# A nanobody interface on an Escherichia coli NAD(P)-dependent oxidoreductase

The binder, a nanobody, covers a surface of strands, helices and connecting loops on an Escherichia coli NAD(P)-dependent oxidoreductase. Acidic, basic and polar side chains mix there with hydrophobic ones.

Target sequence: GYWGESHGCELQGKRIGLVGYGNIGKILAKRLSGFDVELLAFDKQPDYQVADKAGVQFVSIEDIFMQSHVIIVLLPFSSGLENFISHKYLSMMRNGALIINVARGKLLD

Starting nanobody: QVQLVESGGGLVQPGRSLRLSCAASGYTLRILYAAWYRQAPGKQRELVASIYSGGPPKYADSVKGRFTISRDNGKNTVYLQMNSLKPEDTAVYYCNVGPNKYWGQGTQVTVSS

Predicted structure:
């Protein structure tokens, strides 16, 4: 199979934005660090030491949406997070950008 | 292909100023993270200044108030303004764009009478 080479080439030089940098985000960033990508993250309580080791740059939520080619939403499920990913943020996305919602519940508008 | 080229180094007397530039050729994204590091002979590379998209620049204690990092995304360039230079600032200065991702070849700064 060629899946690994094809996916790596398609992502080469791209930015992946993580919304949420908790346990799952840290694991994902570590695995993604093996690809030629730039990793961005947003978290209300950023763990700079772990992010620095993984090559992850903390940015504003607006920059996640404006600057990422792929956005992965990893926020924990919570009743207070309904519609967190609003139309405002979605309208900032790059043309052709992909959003992947891993969190359960309605975090997207 | 991304290539970072530093310039603006040289030999200067103590108390003088230099401005380092780092041109990020082939880097097609907005510069969100940039940093300057330095390495003196026989020493480990140390962070001098860094700039983020989500907060104020950060500086090593030894350069606070004297050095200023900035970026110009219109020119794909990162700068380090170095004022009130001291002999202790003598080092090769390296530009970093994207955390630990792209590095320049370095530019020598020598502060000596």
């Amino acid at each position: 199979g060629y899946w690994g080479e094809s996916h790596g080439c398609e992502l080469q030089g791209k930015r992946i934005g993580l919304v949420g940098y908790g346990n799952i985000g840290k694991i994902l960033a570590k695995r993604l660090s093996g690809f030629d990508v730039e990793l961005l993250a947003f978290d209300k309580q950023p763990d700079y030491q772990v992010a620095d080791k993984a090559g992850v740059q903390f940015v504003s939520i607006e920059d996640i949406f404006m600057q990422s080619h792929v956005i992965i939403v990893l926020l924990p499920f919570s009743s207070g997070l309904e519609n967190f990913i609003s139309h405002k943020y979605l309208s900032m996305m790059r043309n052709g950008a992909l959003i992947i919602n891993v969190a359960r519940g309605k975090l997207l508008d | 292909q991304v290539q970072l080229v530093e310039s603006g180094g040289g030999l200067v007397q103590p108390g003088r100023s230099l401005r380092l530039s780092c041109a990020a050729s082939g880097y097609t994204l907005r510069i969100l993270y940039a940093a300057w590091y330095r390495q003196a002979p026989g020493k480990q590379r140390e962070l001098v200044a860094s700039i983020y998209s989500g907060g104020p620049p950060k500086y090593a204690d030894s350069v606070k108030g004297r050095f200023t990092i900035s970026r110009d995304n219109g020119k794909n360039t990162v700068y380090l303004q170095m004022n009130s230079l001291k002999p202790e600032d003598t080092a090769v200065y390296y530009c970093n764009v994207g955390p630990n991702k792209y590095w320049g070849q370095g530019t020598q700064v020598t502060v000596s009478s």

All structures are computed, so every effect on binding is a prediction rather than a measurement. Numbering is sequential along each chain and follows no antibody scheme. Each round edits the reference, meaning the best design so far, and is compared with it.

## Contacts across the three CDR loops

Round 1 combines Y33L, S53G and N100D. In the starting binder, Y33 lies against target Q57, S53 hydrogen-bonds to target D63, and N100 to the backbone of target D52. The variant is a poorer predicted binder and cannot be placed reliably on the target. Losing the serine hydroxyl or bringing an acid near target D52 could be responsible, but the effects are not separated.

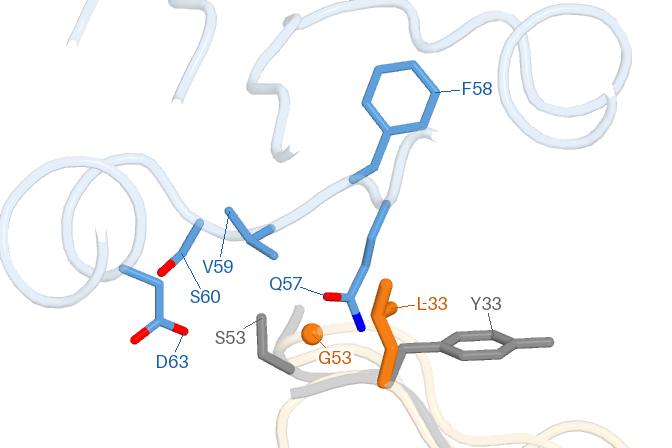
S53G and Y33L, overlaid on the earlier pose near target Q57 and D63, with old side chains gray, new ones orange and target residues blue. Dashes in these pictures mark polar contacts in a single prediction; a bond that most other predictions lack is treated as absent in the text.

Round 2 pairs L29Y in CDR1, where leucine rests on target R15, with S53N in CDR2, where serine bonds to target D63. The result is a poorer predicted binder. Both replacements are larger and might fit badly, though there is no dependable pose to check this against.

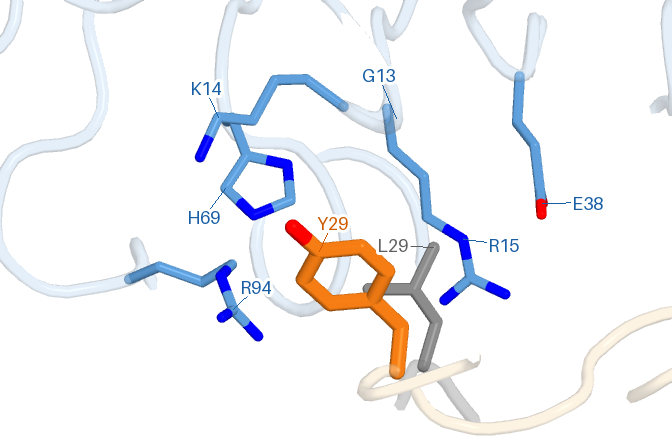
L29Y beside target R15, E38, H69 and R94.

Round 3 makes Y27V, L29W and L32I in CDR1. Y27 hydrogen-bonds to target R15 and E38, L29 touches target R15, and L32 sits among target R15, L40, V59 and Q67. Together the edits give a poorer predicted binder, whose placement is uncertain. Valine cannot supply tyrosine's side-chain hydrogen bonds, which is one plausible cost.

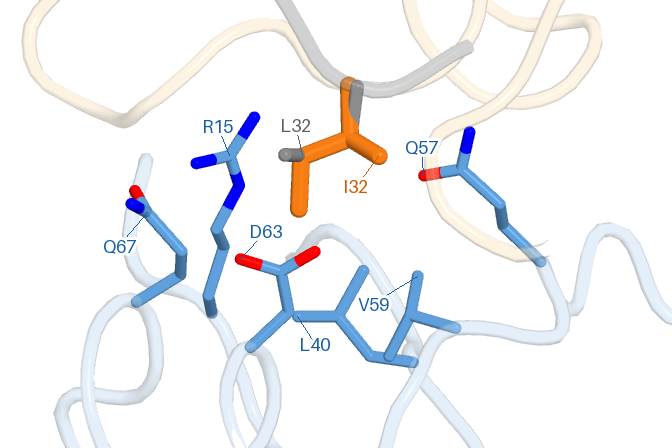
L32I, overlaid on the earlier pose near target R15, L40, V59 and Q67.

Round 4 tests R30S alone. Binder R30 leans on target Q67 and makes a backbone hydrogen bond with target R15. Predicted binding is about the same, and the reference is retained. The arginine side chain therefore seems dispensable, although the serine variant yields no trustworthy pose.

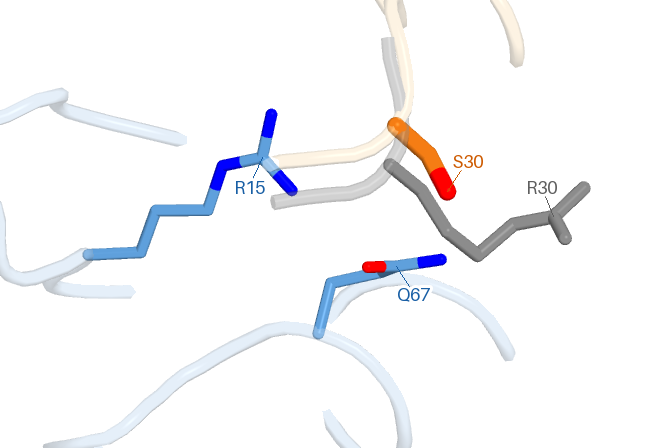
R30S beside target R15 and Q67.

Round 5 combines R30K and Y33I, changing side chains that meet target Q67 and Q57, respectively. This variant is a poorer predicted binder, with unresolved contacts. Since position 30 tolerates serine, suspicion falls on losing the ring at 33, but that edit is not isolated.

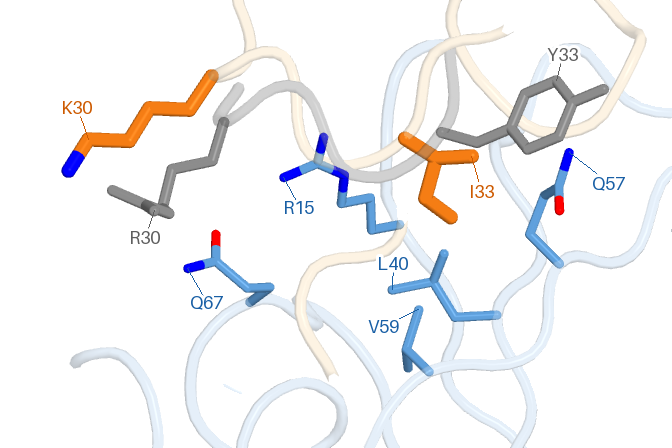
R30K and Y33I near target R15, Q57 and Q67.

Round 6 makes P99V in CDR3, where proline lies against target G55 and Q57. The variant is a better predicted binder and becomes the reference. V99 keeps those contacts and also reaches target D52 and V56. Its branched side chain probably fills this junction of helix and loop more fully, and release from proline's backbone constraint may help.

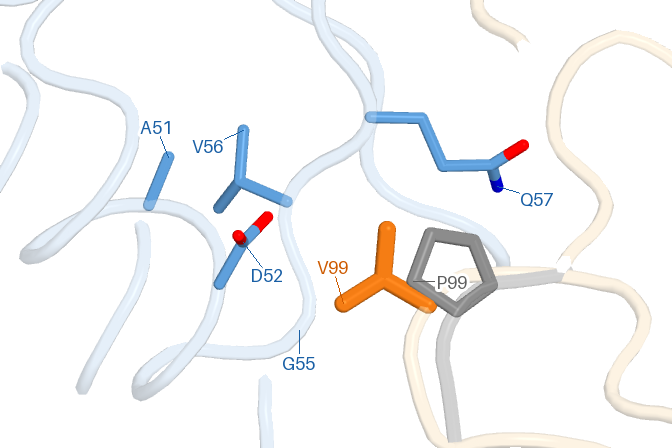
P99V among target D52, G55, V56 and Q57.

## CDR1 and CDR2 around target R15 and D52

Round 7 introduces I31Y where the isoleucine only grazes target R15. A far poorer predicted binder results, with no reliable pose. The slight original contact does not explain so large a loss; the bulky ring may disturb the shape of CDR1.

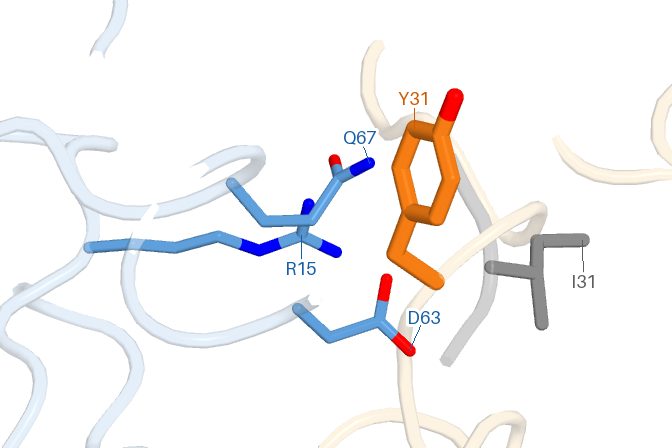
I31Y, overlaid on the earlier pose near target R15, D63 and Q67.

Round 8 combines L29F, Y52T and G54S. Binder L29 touches target R15, Y52 rests on target Y48 and hydrogen-bonds to target D52, and G54 has no consistent partner. The combination is a poorer predicted binder. F29 adds contact with target H69 and S54 brushes target F58, V59 and S60, but T52 loses steady contact and binder S53 no longer rests on target V59. The missing tyrosine interactions may outweigh the additions.

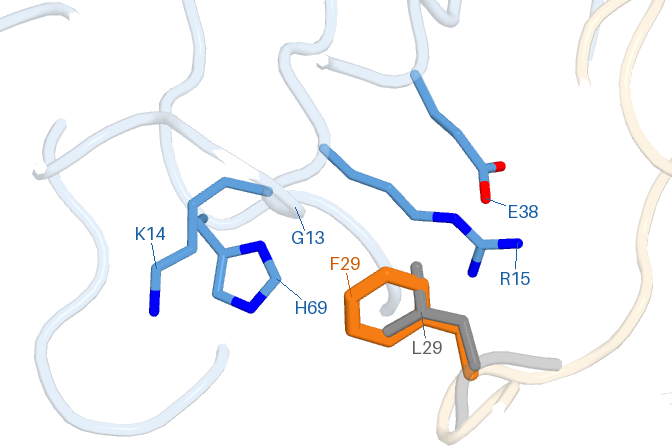
L29F beside target R15, E38 and H69.

Round 9 makes I31V and L32R. I31 skims target R15, while L32 nestles against target R15, L40, V59 and Q67. The variant is a far poorer predicted binder and has no well-defined placement. A likely cause is the positive charge at 32, which would sit beside both hydrophobic residues and target R15, though I31V may contribute.

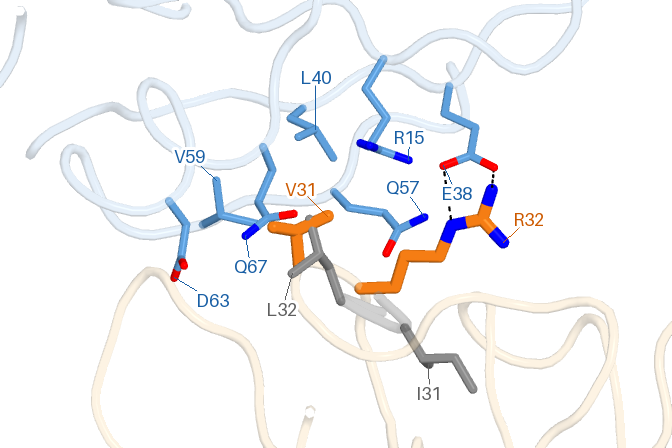
L32R and I31V near target R15, L40, V59 and Q67.

Round 10 pairs Y33W with G54A. Y33 contacts target Q57, and G54 makes no lasting contact. This pair gives a better predicted binder, and both edits join V99 in the reference. W33 stays against target Q57, and A54 lightly touches target Y48 and S60. Binder S53 gains a hydrogen bond to the backbone of target S60, while N100 loses its bond to the backbone of target D52. A broader ring or a small shift in CDR2 could explain the gain.

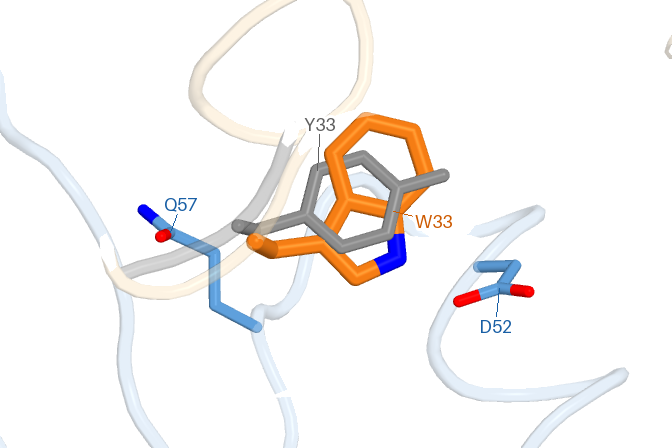
Y33W beside target D52 and Q57.

Round 11 combines L29I, Y52P and S53H. L29 meets target R15; Y52 engages target Y48 and D52; and S53 touches target V59 while hydrogen-bonding to target S60 and D63. The outcome is a far poorer predicted binder whose contacts cannot be assigned. Replacing both CDR2 residues probably dismantles their hydrogen bonds, and proline may also distort the loop.

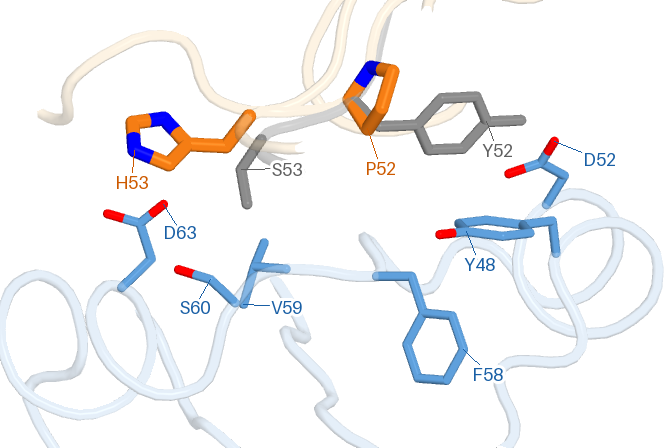
S53H and Y52P, overlaid on the earlier pose near target Y48, D52, S60 and D63.

Round 12 tests R30Y, at the arginine that touches target Q67 and has a backbone bond with target R15. The variant is a comparable predicted binder, and the reference keeps R30. Y30 preserves both interactions, which suggests, in line with round 4, that side-chain identity matters little here.

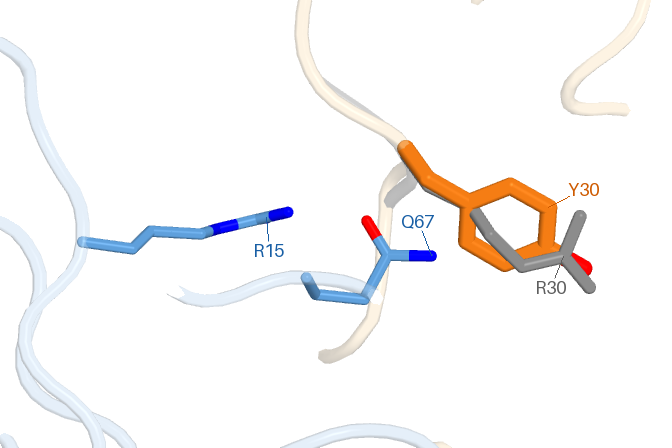
R30Y beside target R15 and Q67.

Round 13 makes Y52L alone. The binder's tyrosine lies against target Y48 and D52 and hydrogen-bonds to the latter. Leucine makes the design a poorer predicted binder. L52 holds no steady contact, and binder K58 also loses touch with target Y48. Hydrophobicity alone apparently cannot replace the reach and hydroxyl of tyrosine.

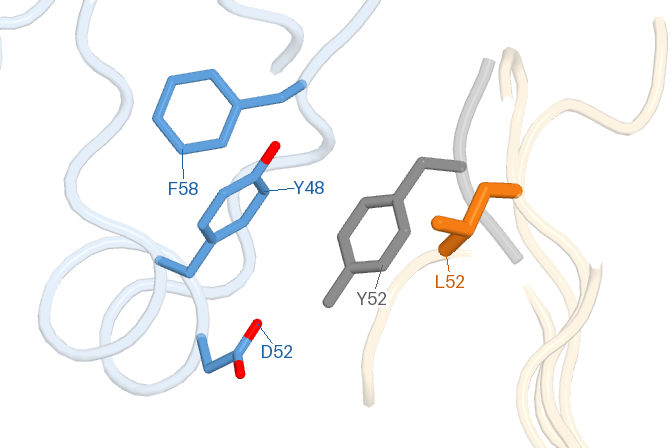
Y52L near target Y48, D52 and F58.

## CDR3 and CDR2 at target D52

Round 14 introduces V99R, where valine fits against target D52, G55, V56 and Q57. The variant is a far poorer predicted binder. R99 retains those neighbours and forms a salt bridge with target D52, yet binder Y52 loses its hydrogen bond to that aspartate and S53 loses its bond to the backbone of target S60. Arginine may compete for the aspartate and displace CDR2, so that the new salt bridge costs more than it brings.

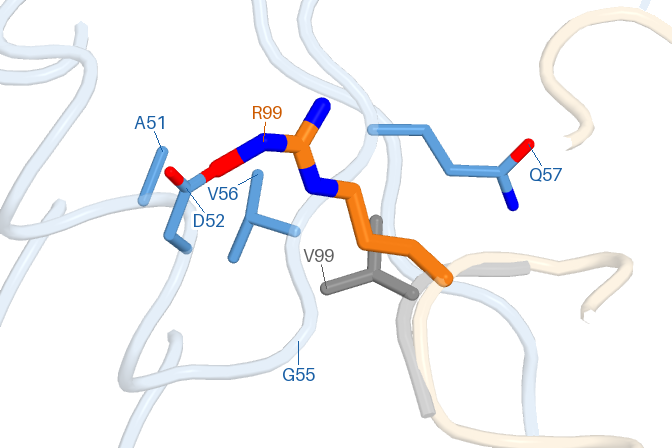
V99R among target D52, G55, V56 and Q57.

Round 15 tests Y52F, removing only the hydroxyl from the tyrosine that contacts target Y48 and bonds to target D52. This yields a far poorer predicted binder with no dependable pose. The hydrogen bond is thus probably important, although the contacts do not explain why phenylalanine fares worse than leucine.

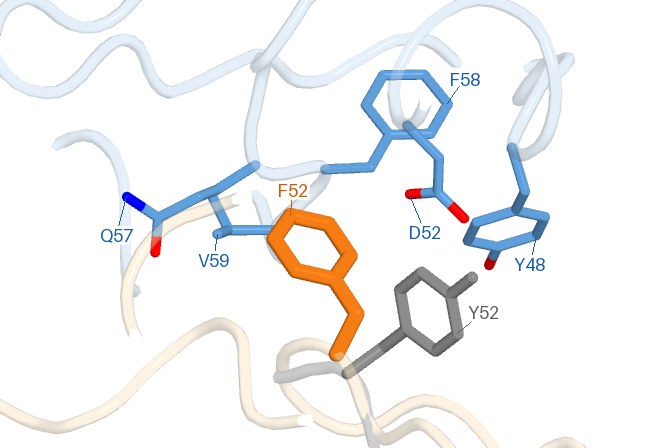
Y52F, overlaid on the earlier pose near target Y48, D52 and F58.

## The charged surface around target R15 and E38

Round 16 combines L29E, G98A and Y102F. L29 rests on target R15, while G98 and Y102 only brush target Q57 and E38, respectively. The design is a better predicted binder, and all three edits enter the reference. E29 still lies against target R15 and now forms salt bridges with target R15 and R94. A98 settles against target E38, which F102 merely grazes. Charge pairing and the added methyl group are both plausible contributors, but neither is tested alone.

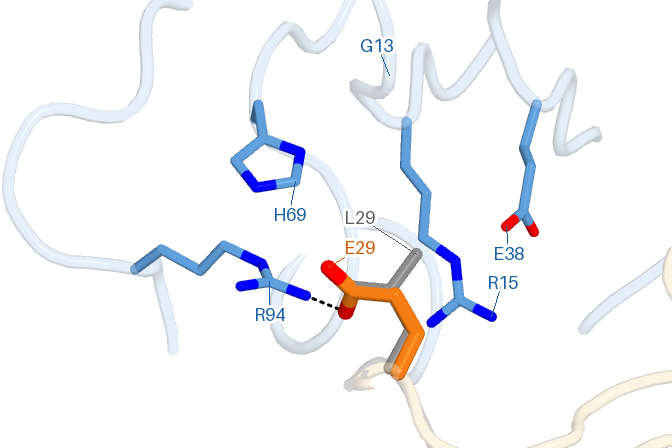
L29E beside target R15, H69 and R94.

Round 17 makes R30A, N100K and K101F. R30 contacts target R15 and Q67, and N100 skims target D52, K53 and G55. K101 forms a salt bridge with target D36 and lies along target V37 and E38. A poorer predicted binder emerges. A30 keeps the backbone bond but loses target Q67, K100 hydrogen-bonds to the backbone of target K53, and F101 keeps the packing without the salt bridge. Given the tolerance at position 30, the lost charge pair is a reasonable suspect.

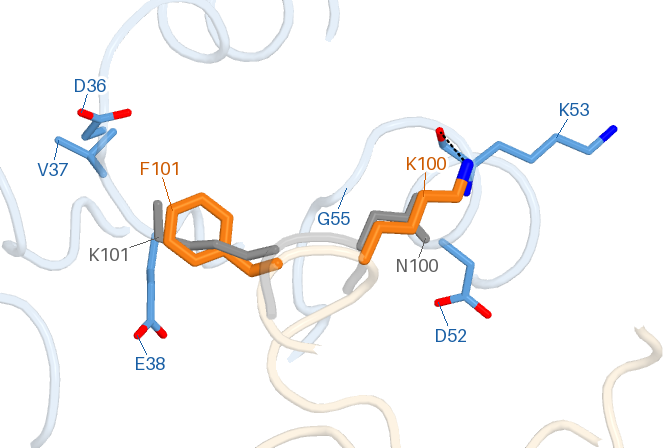
K101F and N100K near target D36, V37, E38 and K53.

Round 18 pairs Y27R with K101R. Y27 hydrogen-bonds to target R15 and E38, and K101 pairs with target D36 while touching target V37 and E38. The variant is a far poorer predicted binder. R101 keeps the salt bridge but loses target V37. R27 forms a salt bridge with target E38 but sits close to the like-charged target R15, and binder E29 loses its bridges to target R15 and R94. Repulsion at position 27 may upset this network of charges.

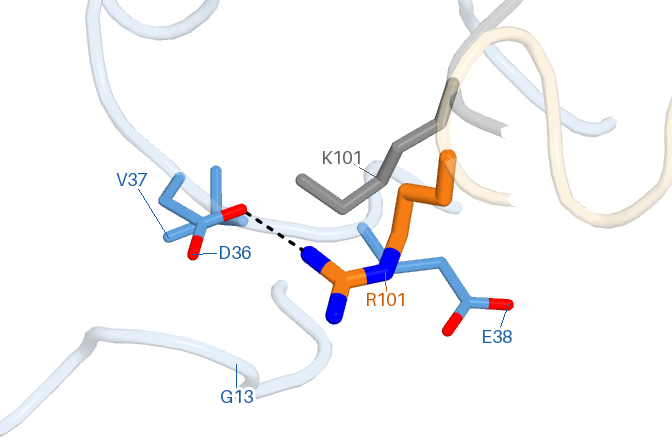
K101R beside target D36, V37 and E38.

Round 19 combines Y27V, Y52E and V99T. Y27 bonds to target R15 and E38, Y52 engages target Y48 and D52, and V99 fits against target D52, G55, V56 and Q57. The edits produce a far poorer predicted binder that cannot be positioned reliably. Removing both tyrosines and placing an acid near target D52 are likely costs, while the effect of threonine remains unknown.

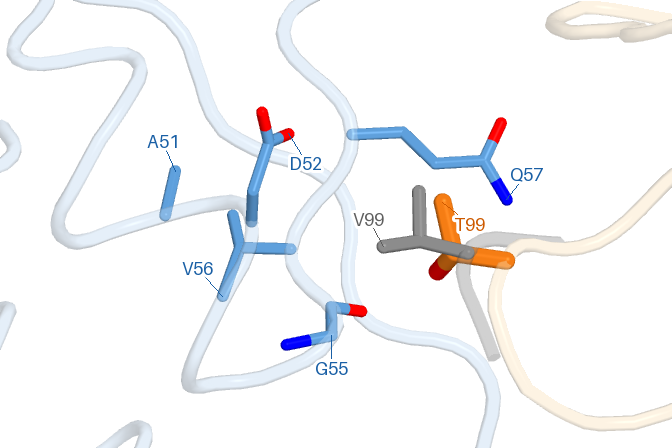
V99T among target D52, G55, V56 and Q57.

## The whole interface

The best design is the reference from round 16: QVQLVESGGGLVQPGRSLRLSCAASGYTERILWAAWYRQAPGKQRELVASIYSAGPPKYADSVKGRFTISRDNGKNTVYLQMNSLKPEDTAVYYCNVAVNKFWGQGTQVTVSS

It carries L29E, Y33W, G54A, G98A, P99V and Y102F and is a far better predicted binder than the starting nanobody. Confidence in its modelled interface is moderate.

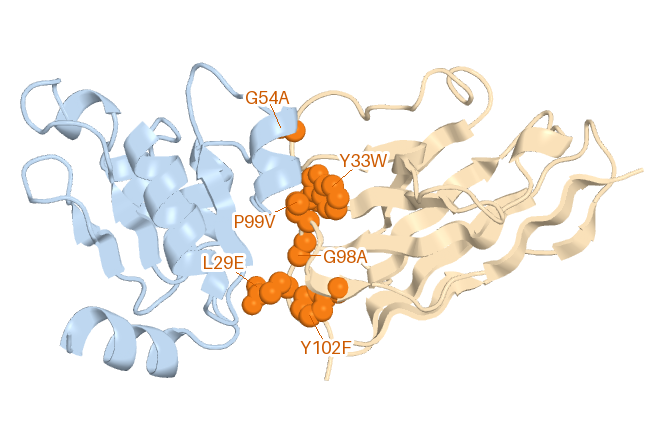
The final complex, with the target pale blue, the binder pale orange and side chains that differ from the start as orange spheres.

In CDR1, the predictions favor a tyrosine at 27 that hydrogen-bonds to target R15 and E38, an acid at 29 facing target R15 and R94, and leucine at 32 against target L40 and V59. They also favor a large aromatic at 33, where the final tryptophan contacts target Q57 and hydrogen-bonds to target D52. Position 30 tolerates quite different side chains.

In CDR2, they favor tyrosine at 52, with both ring and hydroxyl, for target Y48 and D52, and a small hydrogen-bonding serine at 53 for target D63. In CDR3, they favor a compact hydrophobic valine at 99 and a lysine at 101 paired with target D36. The preferences at 52 and 99 rest on single edits. Most others, including the alanines at 54 and 98, are inferred from combined edits and modelled contacts.

The predictions argue against a bulky ring at 31, arginine at 27, 32 or 99, and every tested replacement of binder Y52. On this surface, they favor added contacts that leave the main hydrogen bonds and salt bridges in place.